# An antibody Fv against the putative HNH nuclease YajD

The target is YajD, a putative HNH nuclease from Bacillota, and the sequence used may be just one domain of it. The site is mostly helical, with some loop and a little strand, and extends to the C-terminal tail.

Target: MNLYKTPKWIRKRIVILKRDEYMCRECKRYGKTTAATTVHHVIPVEKDLKLAFVNNNLLSLCASCHDAMHDRITNELTALGSLWVTRLGLSPHLEK

Starting Fv: VH: EVKLLESGGGLVKPGGSLKLSCTASGITKKYDMISWVRQIPEKRLEWVASILTPTRYVYPDSVAGRFTISRDNVRNILYLQMSSLRSEDTALYYCARSPNLSYWGQGTLVTVSS VL: DIVMTQAAFSNPVTLGTSASISCRSTKSLSWGFENVQLYWYLQKPGQSPQLLIYQLSNRYSGVPNRFSSSGSGTDFTLRISRVEAEDVGVYYCAQDVRVPLTFGGGTKLEIK

In silico complex, binder last:
């Protein structure tokens, strides 16, 4: 798991932060301006490595919203995490 | 098959309180995002609450501070506690499966009247 | 808040012909890279609303392909080809780009 230390990731992270105006995109849904601190993989790297650098799979979040994307106990996507999968067109079948 | 059943509606006076229940079968923890949506008689649909994560709840300004979502995880029941009720809260209250409101219950009627 | 506007009635249609229902929003229903967050629901007489279309153009499971939806910016259209008697009801558009979620006032589909 050295993905996050690679020059490619460091550059991609900056591209995504700039795309998102350095703001948490979940907080923006509530009309709030909150600085992003993390670039989140909407589909986890463990589930599909081919999406690790795909811009549509990357989302700028604050720490609080990032922590809300997975259930702390089960490590599964929360409903909020799954909402972003569908919003970005990554898997329309999550509507089960 | 997911089934949603609302209950707890009734007649209440302004300023009163009421607790609605949404019972769901077939819900997994992965998909237990539920929204409350109310329908003002004959026309309008208005969103009034959602649970986004086990610890994150959201409300519109119209009900913020008066309505509270809670959940009984053992019994798989979602509650909407309503307080300081007003006549404009009169509506048929649905629970619906989020994020896309893909399935709705039959609704429970709340009437707020003097 | 984003206001969603619909006419209260469609033009009456003959069974087997096409119908269109318009919806307009006060703001764009996407933010850059996201899918358009427009939804369509049908409430048949005496029933709860049911999802037809999510995220502009995706039919929900079990919805016939004679239902389609398109649009851009702030103008959206639900199109029903070969209208059937079971399509009678009120059609609501809704947005989920920003909290609060908001619905249009509903458009009643009328058959001649």
């Amino acid at each position: 798991m050295n993905l996050y230390k690679t020059p490619k990731w460091i550059r991609k992270r900056i591209v995504i932060l700039k795309r998102d105006e350095y703001m948490c995109r979940e907080c923006k849904r509530y009309g709030k301006t909150t600085a992003a601190t993390t670039v989140h993989h909407v589909i986890p790297v463990e589930k599909d490595l081919k999406l690790a650098f795909v811009n549509n799979n990357l989302l700028s979040l604050c720490a609080s919203c990032h922590d809300a994307m997975h259930d702390r106990i089960t490590n599964e996507l929360t409903a909020l995490g799954s909402l972003w999968v569908t919003r970005l067109g990554l898997s329309p079948h999550l509507e089960k | 098959e997911v089934k949603l059943l609302e209950s707890g509606g009734g007649l209440v006076k302004p300023g009163g309180s009421l607790k609605l229940s949404c019972t769901a079968s077939g819900i997994t923890k992965k998909y237990d995002m539920i929204s409350w949506v109310r329908q003002i008689p004959e026309k309008r649909l208005e969103w009034v609450a959602s649970i986004l994560t086990p610890t994150r709840y959201v409300y519109p300004d119209s009900v913020a501070g008066r309505f509270t979502i809670s959940r009984d995880n053992v019994r798989n029941i979602l509650y909407l506690q309503m307080s300081s009720l007003r006549s404009e809260d009169t509506a048929l209250y649905y629970c619906a499966r989020s994020p896309n409101l893909s399935y709705w219950g039959q609704g429970t009627l709340v009437t707020v009247s003097s | 808040d984003i206001v969603m506007t619909q006419a209260a009635f469609s033009n009456p249609v003959t069974l087997g012909t096409s119908a269109s229902i318009s919806c307009r929003s006060t703001k764009s229903l996407s933010w850059g890279f996201e899918n358009v967050q427009l939804y369509w629901y049908l409430q048949k007489p005496g029933q709860s609303p049911q999802l037809l279309i999510y995220q502009l153009s995706n039919r929900y499971s079990g919805v016939p392909n004679r239902f389609s939806s398109s649009g851009s910016g702030t103008d959206f259209t639900l199109r029903i080809s070969r209208v059937e008697a079971e399509d009678v009801g009120v059609y609501y558009c809704a947005q989920d780009v920003r909290v609060p979620l908001t619905f249009g006032g509903g458009t009643k589909l009328e058959i001649k």

Binder residues are marked HC (heavy chain) or LC (light chain), and unmarked residues belong to the target. Numbering is sequential along each chain. All structures and outcomes here were computed, and none was measured at the bench. Each mutant was built on the current lead, initially the starting Fv, and compared with it.

## CDR-L1 and the surface around R25

The first mutant was LC W31E, replacing a tryptophan that lay against R25 and K28. It was predicted to associate with the target more readily than the starting Fv, and became the current lead. The glutamate formed a salt bridge with K28, and LC R98 also came up against that lysine. A carboxylate probably suited this crowd of positive charges better than an indole did.

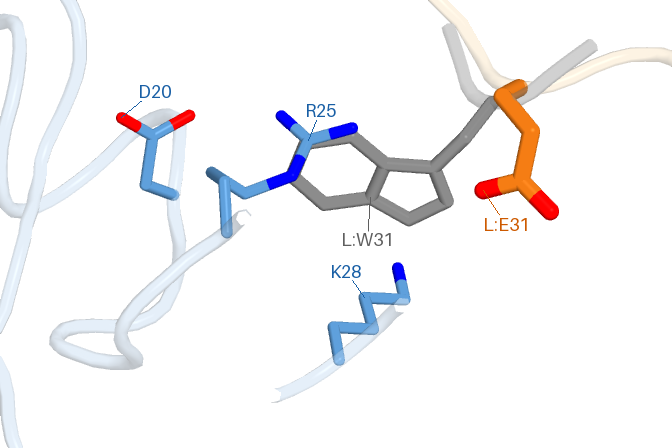
LC W31E is shown with target D20, R25 and K28, with the old side chain gray, the new one orange and target residues blue. Dashes in these pictures mark polar contacts in a single prediction; the text counts only contacts that most of the models share.

Next, HC K29P was paired with LC F33V. The lysine had no persistent contact, whereas the phenylalanine touched R19, R25, L59 and L88. With these substitutions the modelled complex formed less readily. The valine reached only R25, and CDR-H2 lost hydrogen bonds to L80 and S64. Losing the ring's packing was a plausible cause, although the proline, itself away from the target, could have strained CDR-H1.

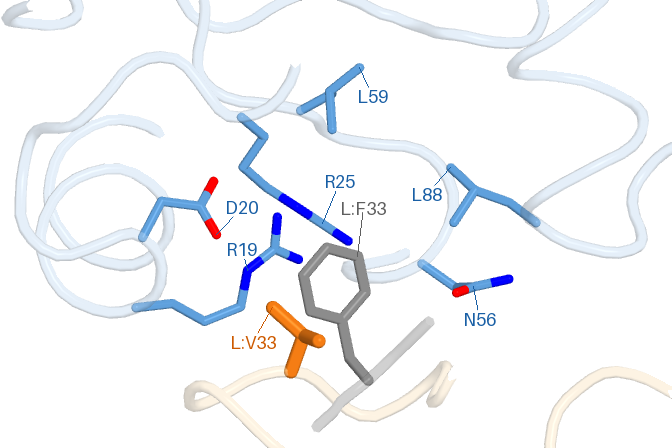
LC F33V is shown with target R19, R25, L59 and L88.

HC K29S changed that same outlying lysine on its own. Think of it as a neutral substitution for predicted binding. The serine found no regular partner either, so the lysine side chain seemed dispensable, though that did not clear proline, with its backbone constraints. The lead was unchanged.

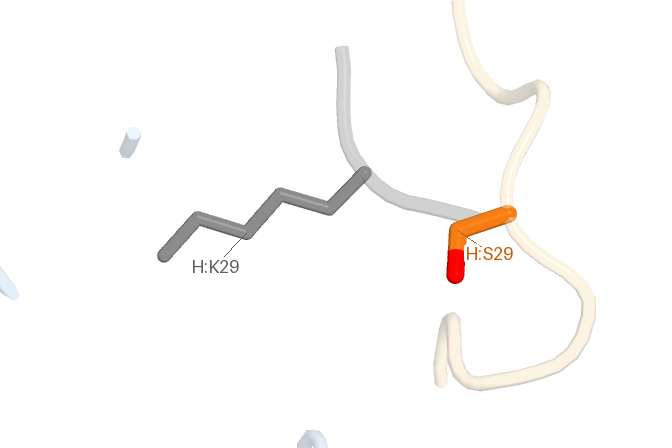
HC K29S is shown with the old binder laid onto the new pose and no target residue near enough to draw.

LC E34D came with LC R98S. The glutamate had formed salt bridges with R25 and R87 and rested on W84 and L88, while the arginine lay along K28 and R29. The call for this pair was that predicted binding went down. The aspartate touched only N56, the serine kept only R29, and CDR-H2 again lost hydrogen bonds. Aspartate may have been too short to reach the target's arginines, but the serine could share the blame.

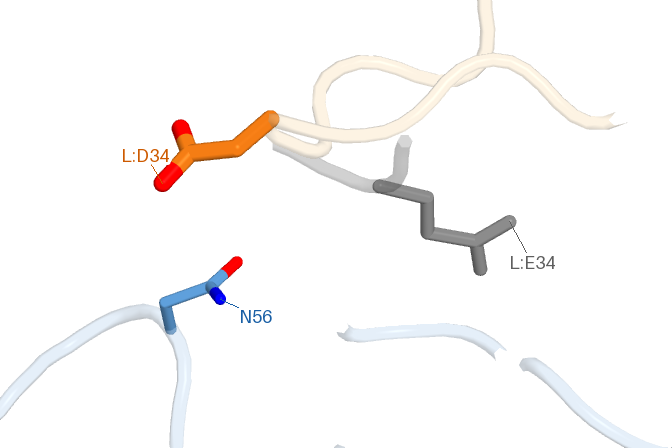
LC E34D is shown near target N56, with the old binder laid onto the new pose.

LC F33W and LC R98E revisited the ring against R19, R25, L59 and L88 and the arginine beside K28 and R29. This mutant was predicted to associate less readily than the current lead. The tryptophan kept the phenylalanine's partners, but the new glutamate only grazed R29, and the salt bridge from LC E31 to K28 disappeared. Despite its like charge, LC R98 may have helped organize this corner, although it was never changed alone.

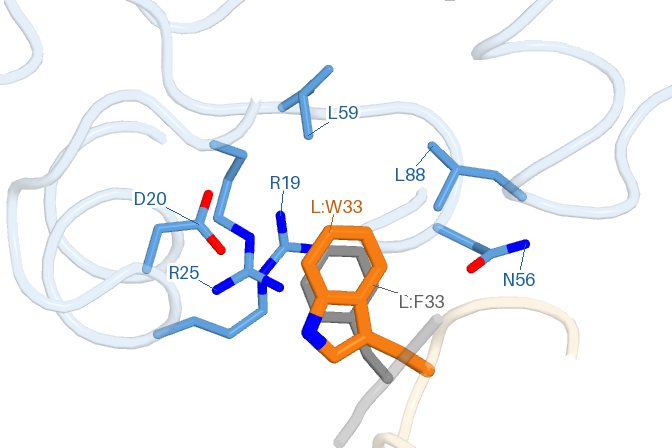
LC F33W is shown with target R19, R25, L59 and L88.

## The heavy-chain loops and the target's C-terminal region

HC N100H was combined with LC V97F. The asparagine had hydrogen-bonded to E95, and the valine had only brushed R29 and R87. After both substitutions the modelled complex formed about as readily as before, and neither was kept. The histidine sat loosely near L83, T86 and L94, and the phenylalanine engaged no more closely than the valine. Changes elsewhere may have cancelled, as LC D96 gained a salt bridge with R87 while CDR-H2 loosened.

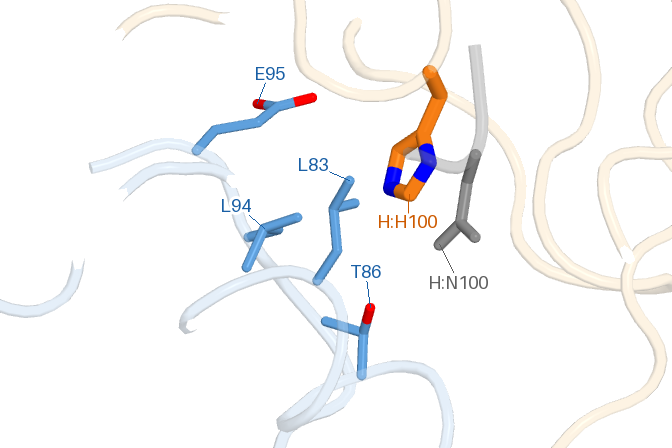
HC N100H is shown with target L83, T86, L94 and E95.

HC Y31N and HC S102L replaced a tyrosine resting on L77 and a serine in marginal contact with E95. Think of the pair as an upgrade to predicted binding, and both were carried forward. The asparagine settled against T78 and S82 and hydrogen-bonded to S82. The leucine had no lasting contact, but LC Y54 and LC Y60 now met L94, and LC D96 paired with R87. A smaller residue at HC 31 may have let the Fv seat better, though an indirect effect of the leucine was also possible.

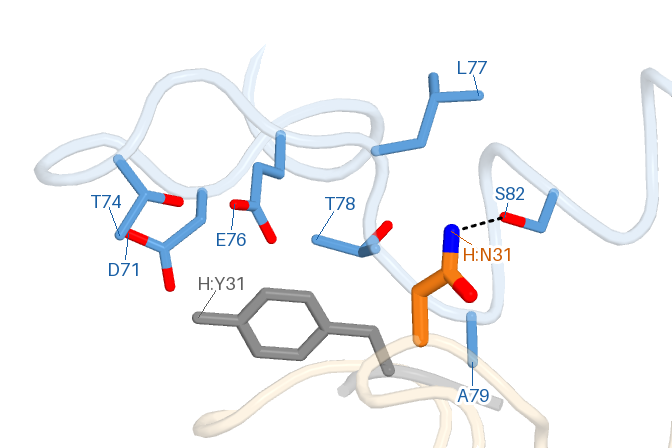
HC Y31N is shown with target L77, T78, A79 and S82.

HC K30H altered a lysine that had just skimmed T74 and E76. Here the call was that predicted binding stayed flat. The histidine lay against E76 and hydrogen-bonded to it, and HC N31 gained a bond to the L77 backbone. Such bonds at the rim probably did little more than replace bonds to water, and the lysine stayed.

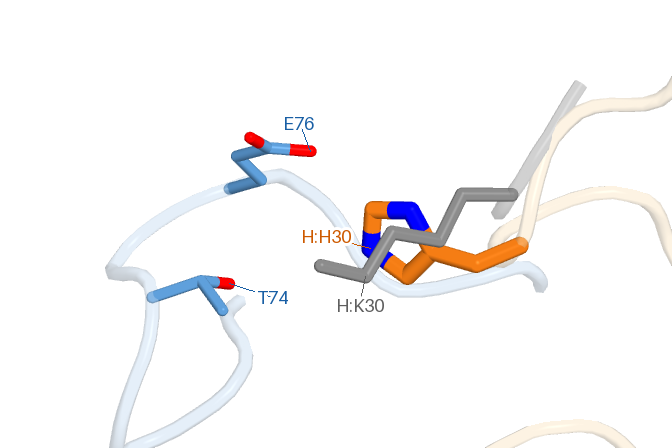
HC K30H is shown with target T74 and E76.

HC N31V and LC Q37L each exchanged an amide for a hydrocarbon. The asparagine had touched T78 and bonded to S82, and the glutamine had lain on R87 and bonded to its backbone. The mutant was predicted to associate about as readily as the current lead, which was retained. The valine made only light contact with L77 and S82, while the leucine still leaned on R87. Both hydrogen bonds were gone, suggesting that neither was essential.

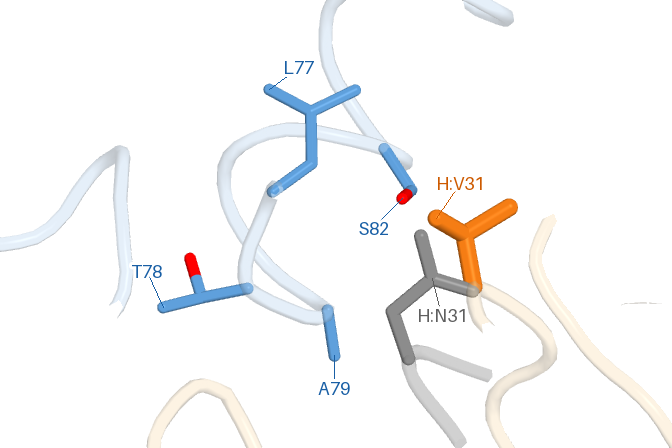
HC N31V is shown with target L77, T78, A79 and S82.

HC N100F and LC N35K replaced two loosely engaged asparagines, the first near T86 and L94, the second near R87, L88 and G89. Upon these substitutions the modelled complex formed more readily, and the mutant became the current lead. The phenylalanine packed against T86 and L94 and the lysine against L88 and G89, while LC D96 lost its salt bridge with R87. The longer side chains probably filled space the asparagines had left open, though their contributions could not be separated.

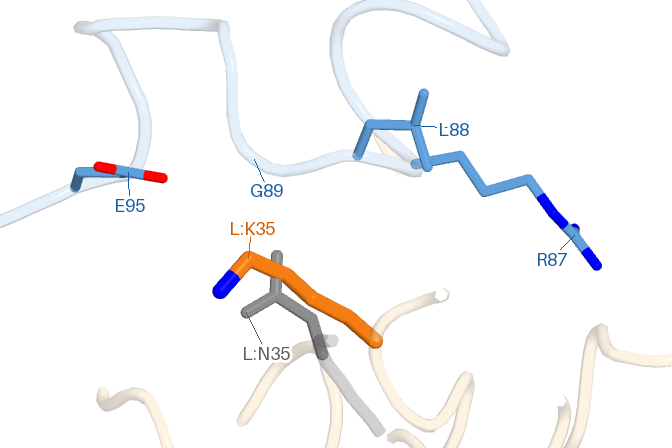
LC N35K is shown with target R87, L88, G89 and E95.

## Around L94 and CDR-L3

HC F100T and LC Y60D removed two rings that lay on L94, the phenylalanine also covering T86. Think of this mutant as neutral for predicted binding; it was not adopted. The threonine still touched L94, the aspartate formed a salt bridge with K96, and HC L102 came into contact with L94. These contacts may have compensated, or the rings may have mattered little.

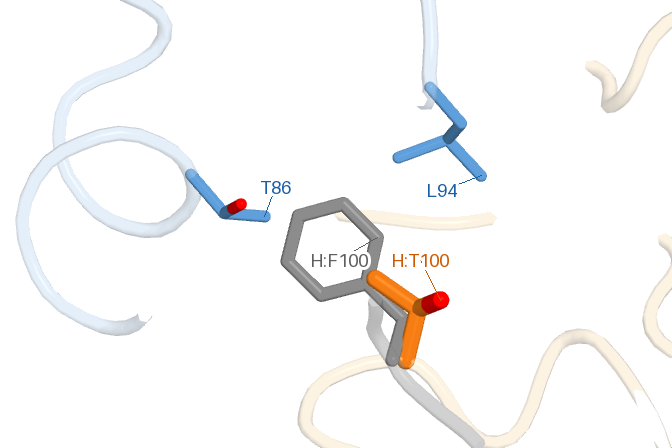
HC F100T is shown with target T86 and L94.

HC F100K changed the ring on T86 and L94 again, this time with LC S61W, at a serine that hardly reached K96. The call was no real change in predicted binding, so the lead stood. The lysine kept both of the phenylalanine's partners, presumably through its aliphatic stem, and the tryptophan lay against K96. HC 100 thus seemed not to need an aromatic residue, hinting that LC K35 had contributed to the earlier gain.

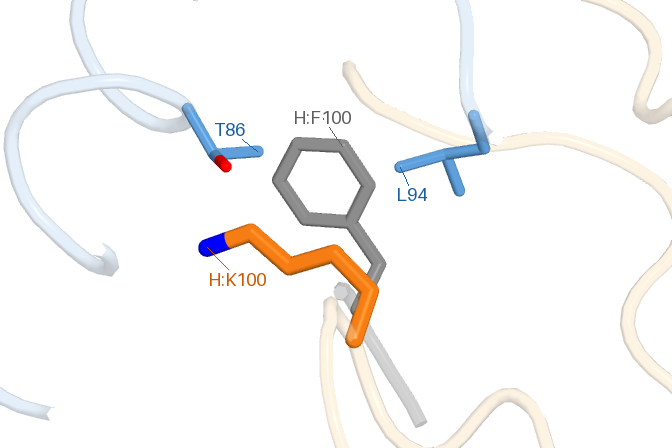
HC F100K is shown with target T86 and L94.

LC Y54F and LC V99I were both conservative. The framework tyrosine had touched L94 and bonded to the E95 backbone, and the valine had rested on R29 and Y30, with a main-chain hydrogen bond to R29. The mutant was predicted to associate as readily as the current lead and was set aside. The phenylalanine lost the hydrogen bond but lay against L94 and E95, and the isoleucine reproduced the valine's contacts. Preserved packing was apparently enough.

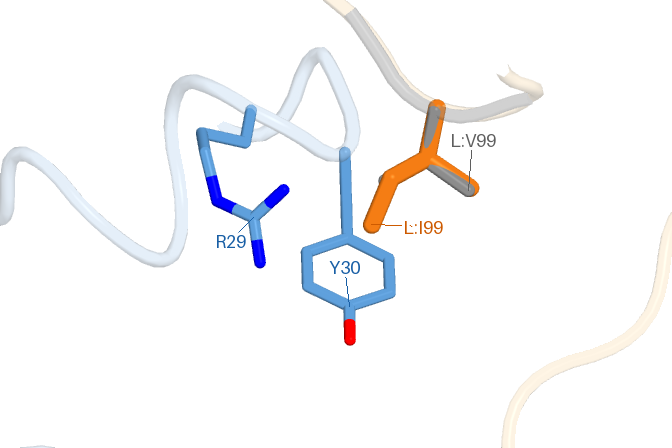
LC V99I is shown with target R29 and Y30.

## CDR-H2 and the loops around it

HC T53V and HC R56W both fell in CDR-H2. The threonine had touched A68 and T78, and the arginine had lain across C65 and A68, hydrogen-bonding to the side chain and backbone of S64. With this pair the modelled complex formed far less readily. The valine lost steady contact, the tryptophan lay against Y30, A68 and L80, and HC N31 lost its bonds to L77 and S82. The bulky indole may have displaced the heavy-chain loops, although the valine could have contributed.

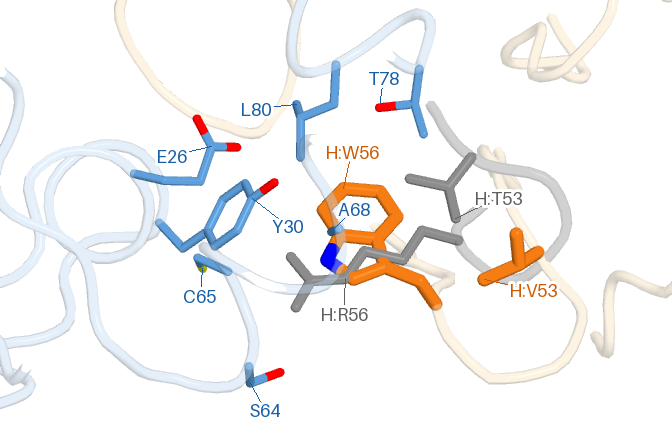
HC R56W and HC T53V are shown with target Y30, S64, C65, A68, T78 and L80.

LC Y60F took the hydroxyl off a tyrosine resting on L94. Think of it as neutral for predicted binding. The phenylalanine met L94 just as before, so the hydroxyl seemed to add little. The lead kept its tyrosine.

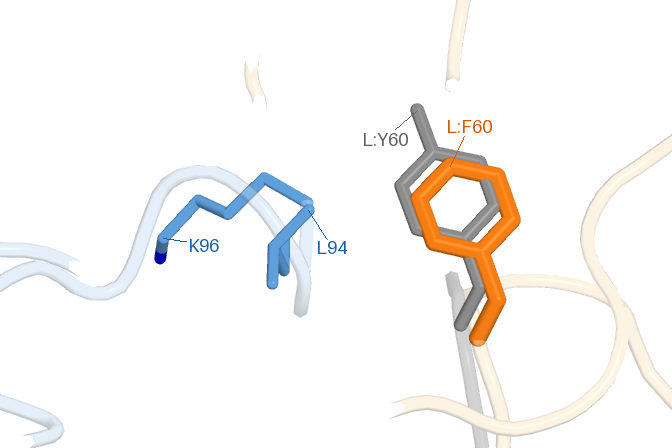
LC Y60F is shown with target L94 and K96.

HC N31S and HC R56T shortened the asparagine that engaged L77, T78 and S82 and the arginine that engaged S64, C65 and A68. The call for these was that predicted binding held level, and neither was kept. The serine touched L77 and preserved the bond to S82, while the threonine had no regular partner. The arginine's contacts therefore looked expendable, which argued against their loss alone explaining the large drop with HC T53V and HC R56W.

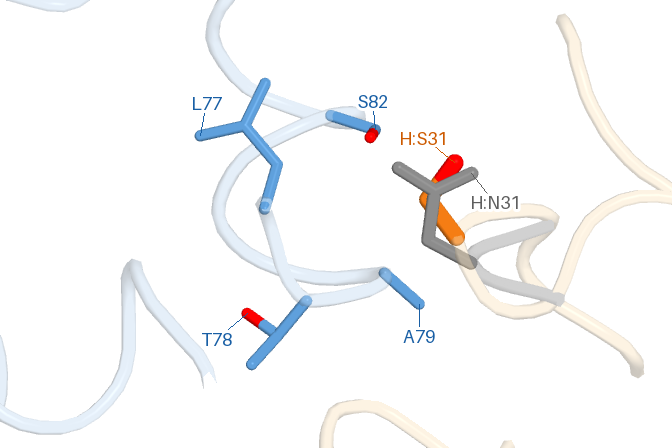
HC N31S is shown with target L77, T78, A79 and S82.

HC T53S was paired with LC V97T. The threonine had touched A68 and T78, and the valine's main chain had hydrogen-bonded to R87. This mutant was predicted to associate about as readily as the current lead, which stayed in place. The serine kept T78, and the new threonine only brushed R29 and R87. Both positions seemed to tolerate small polar residues.

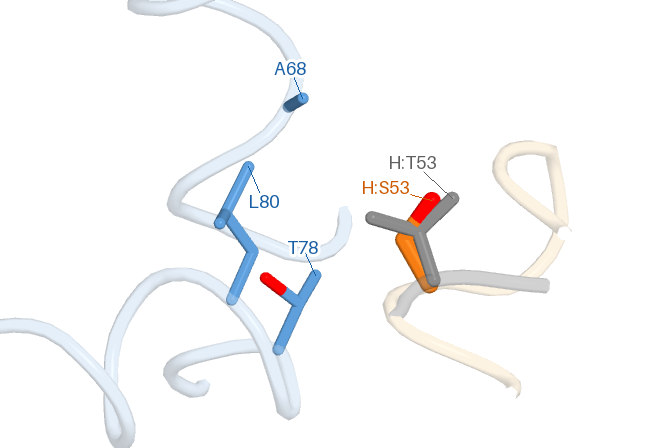
HC T53S is shown with target A68, T78 and L80.

LC D96L replaced an aspartate whose main chain bonded to R87. Upon this substitution the modelled complex formed less readily, and it was rejected. The leucine kept that bond, so the local contacts did not explain the drop, although across the interface HC N31 lost its hold on L77, T78 and S82. The aspartate had formed a salt bridge with R29 or R87 in some earlier models, so its charge may have mattered even without a steady partner.

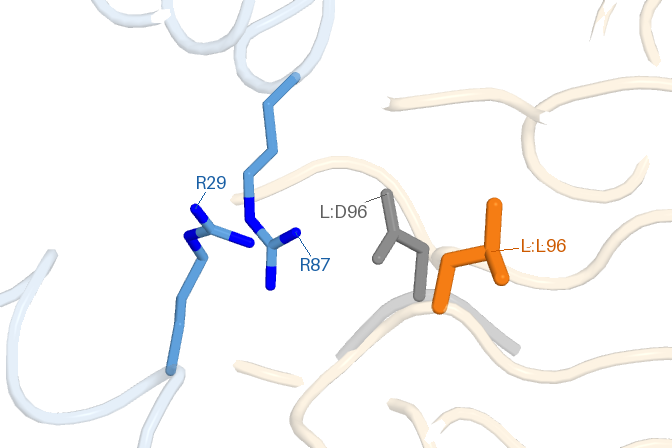
LC D96L is shown with target R29 and R87.

## The assembled interface

The best design carried LC W31E, LC N35K, HC Y31N, HC N100F and HC S102L. It was predicted to bind far better than the starting Fv, and its interface was modelled with confidence.

Final Fv: VH: EVKLLESGGGLVKPGGSLKLSCTASGITKKNDMISWVRQIPEKRLEWVASILTPTRYVYPDSVAGRFTISRDNVRNILYLQMSSLRSEDTALYYCARSPFLLYWGQGTLVTVSS VL: DIVMTQAAFSNPVTLGTSASISCRSTKSLSEGFEKVQLYWYLQKPGQSPQLLIYQLSNRYSGVPNRFSSSGSGTDFTLRISRVEAEDVGVYYCAQDVRVPLTFGGGTKLEIK

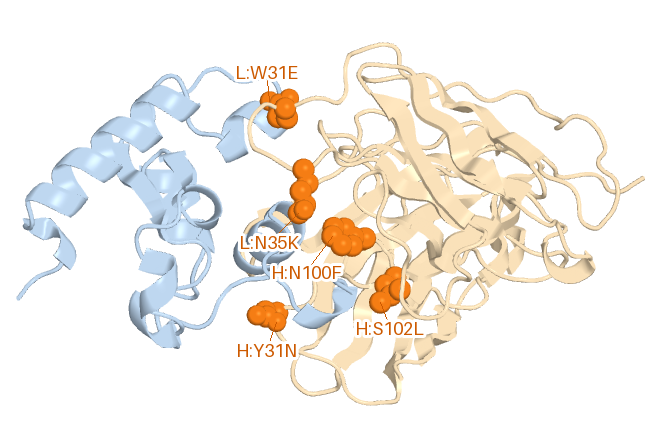
The whole final complex is shown with the target pale blue, the binder pale orange and the side chains that differ from the start as orange spheres.

## What YajD wants from a binder

The predictions favored acidic side chains facing R25, K28, R29 and R87. The clearest evidence came from single substitutions, which preferred glutamate to tryptophan at LC 31 and aspartate to leucine at LC 96. Paired substitutions supported, less firmly, a full-length glutamate at LC 34, a ring at LC 33 against R19, R25 and L88, and arginine at LC 98.

Elsewhere the models favored a compact residue at HC 31 near S82, lysine at LC 35 over L88 and G89, and leucine at HC 102, though none was tested alone. L94 accepted varied packing partners, including phenylalanine, threonine or lysine at HC 100. Main-chain hydrogen bonds from HC L52 to A79 and L80, and from LC V99 to R29, also held the modelled interface together.

The predictions argued against trimming LC F33 or LC E34, putting leucine at LC 96, replacing LC R98 and, above all, combining tryptophan at HC 56 with valine at HC 53. New rim contacts with E76 or K96 brought no clear predicted gain.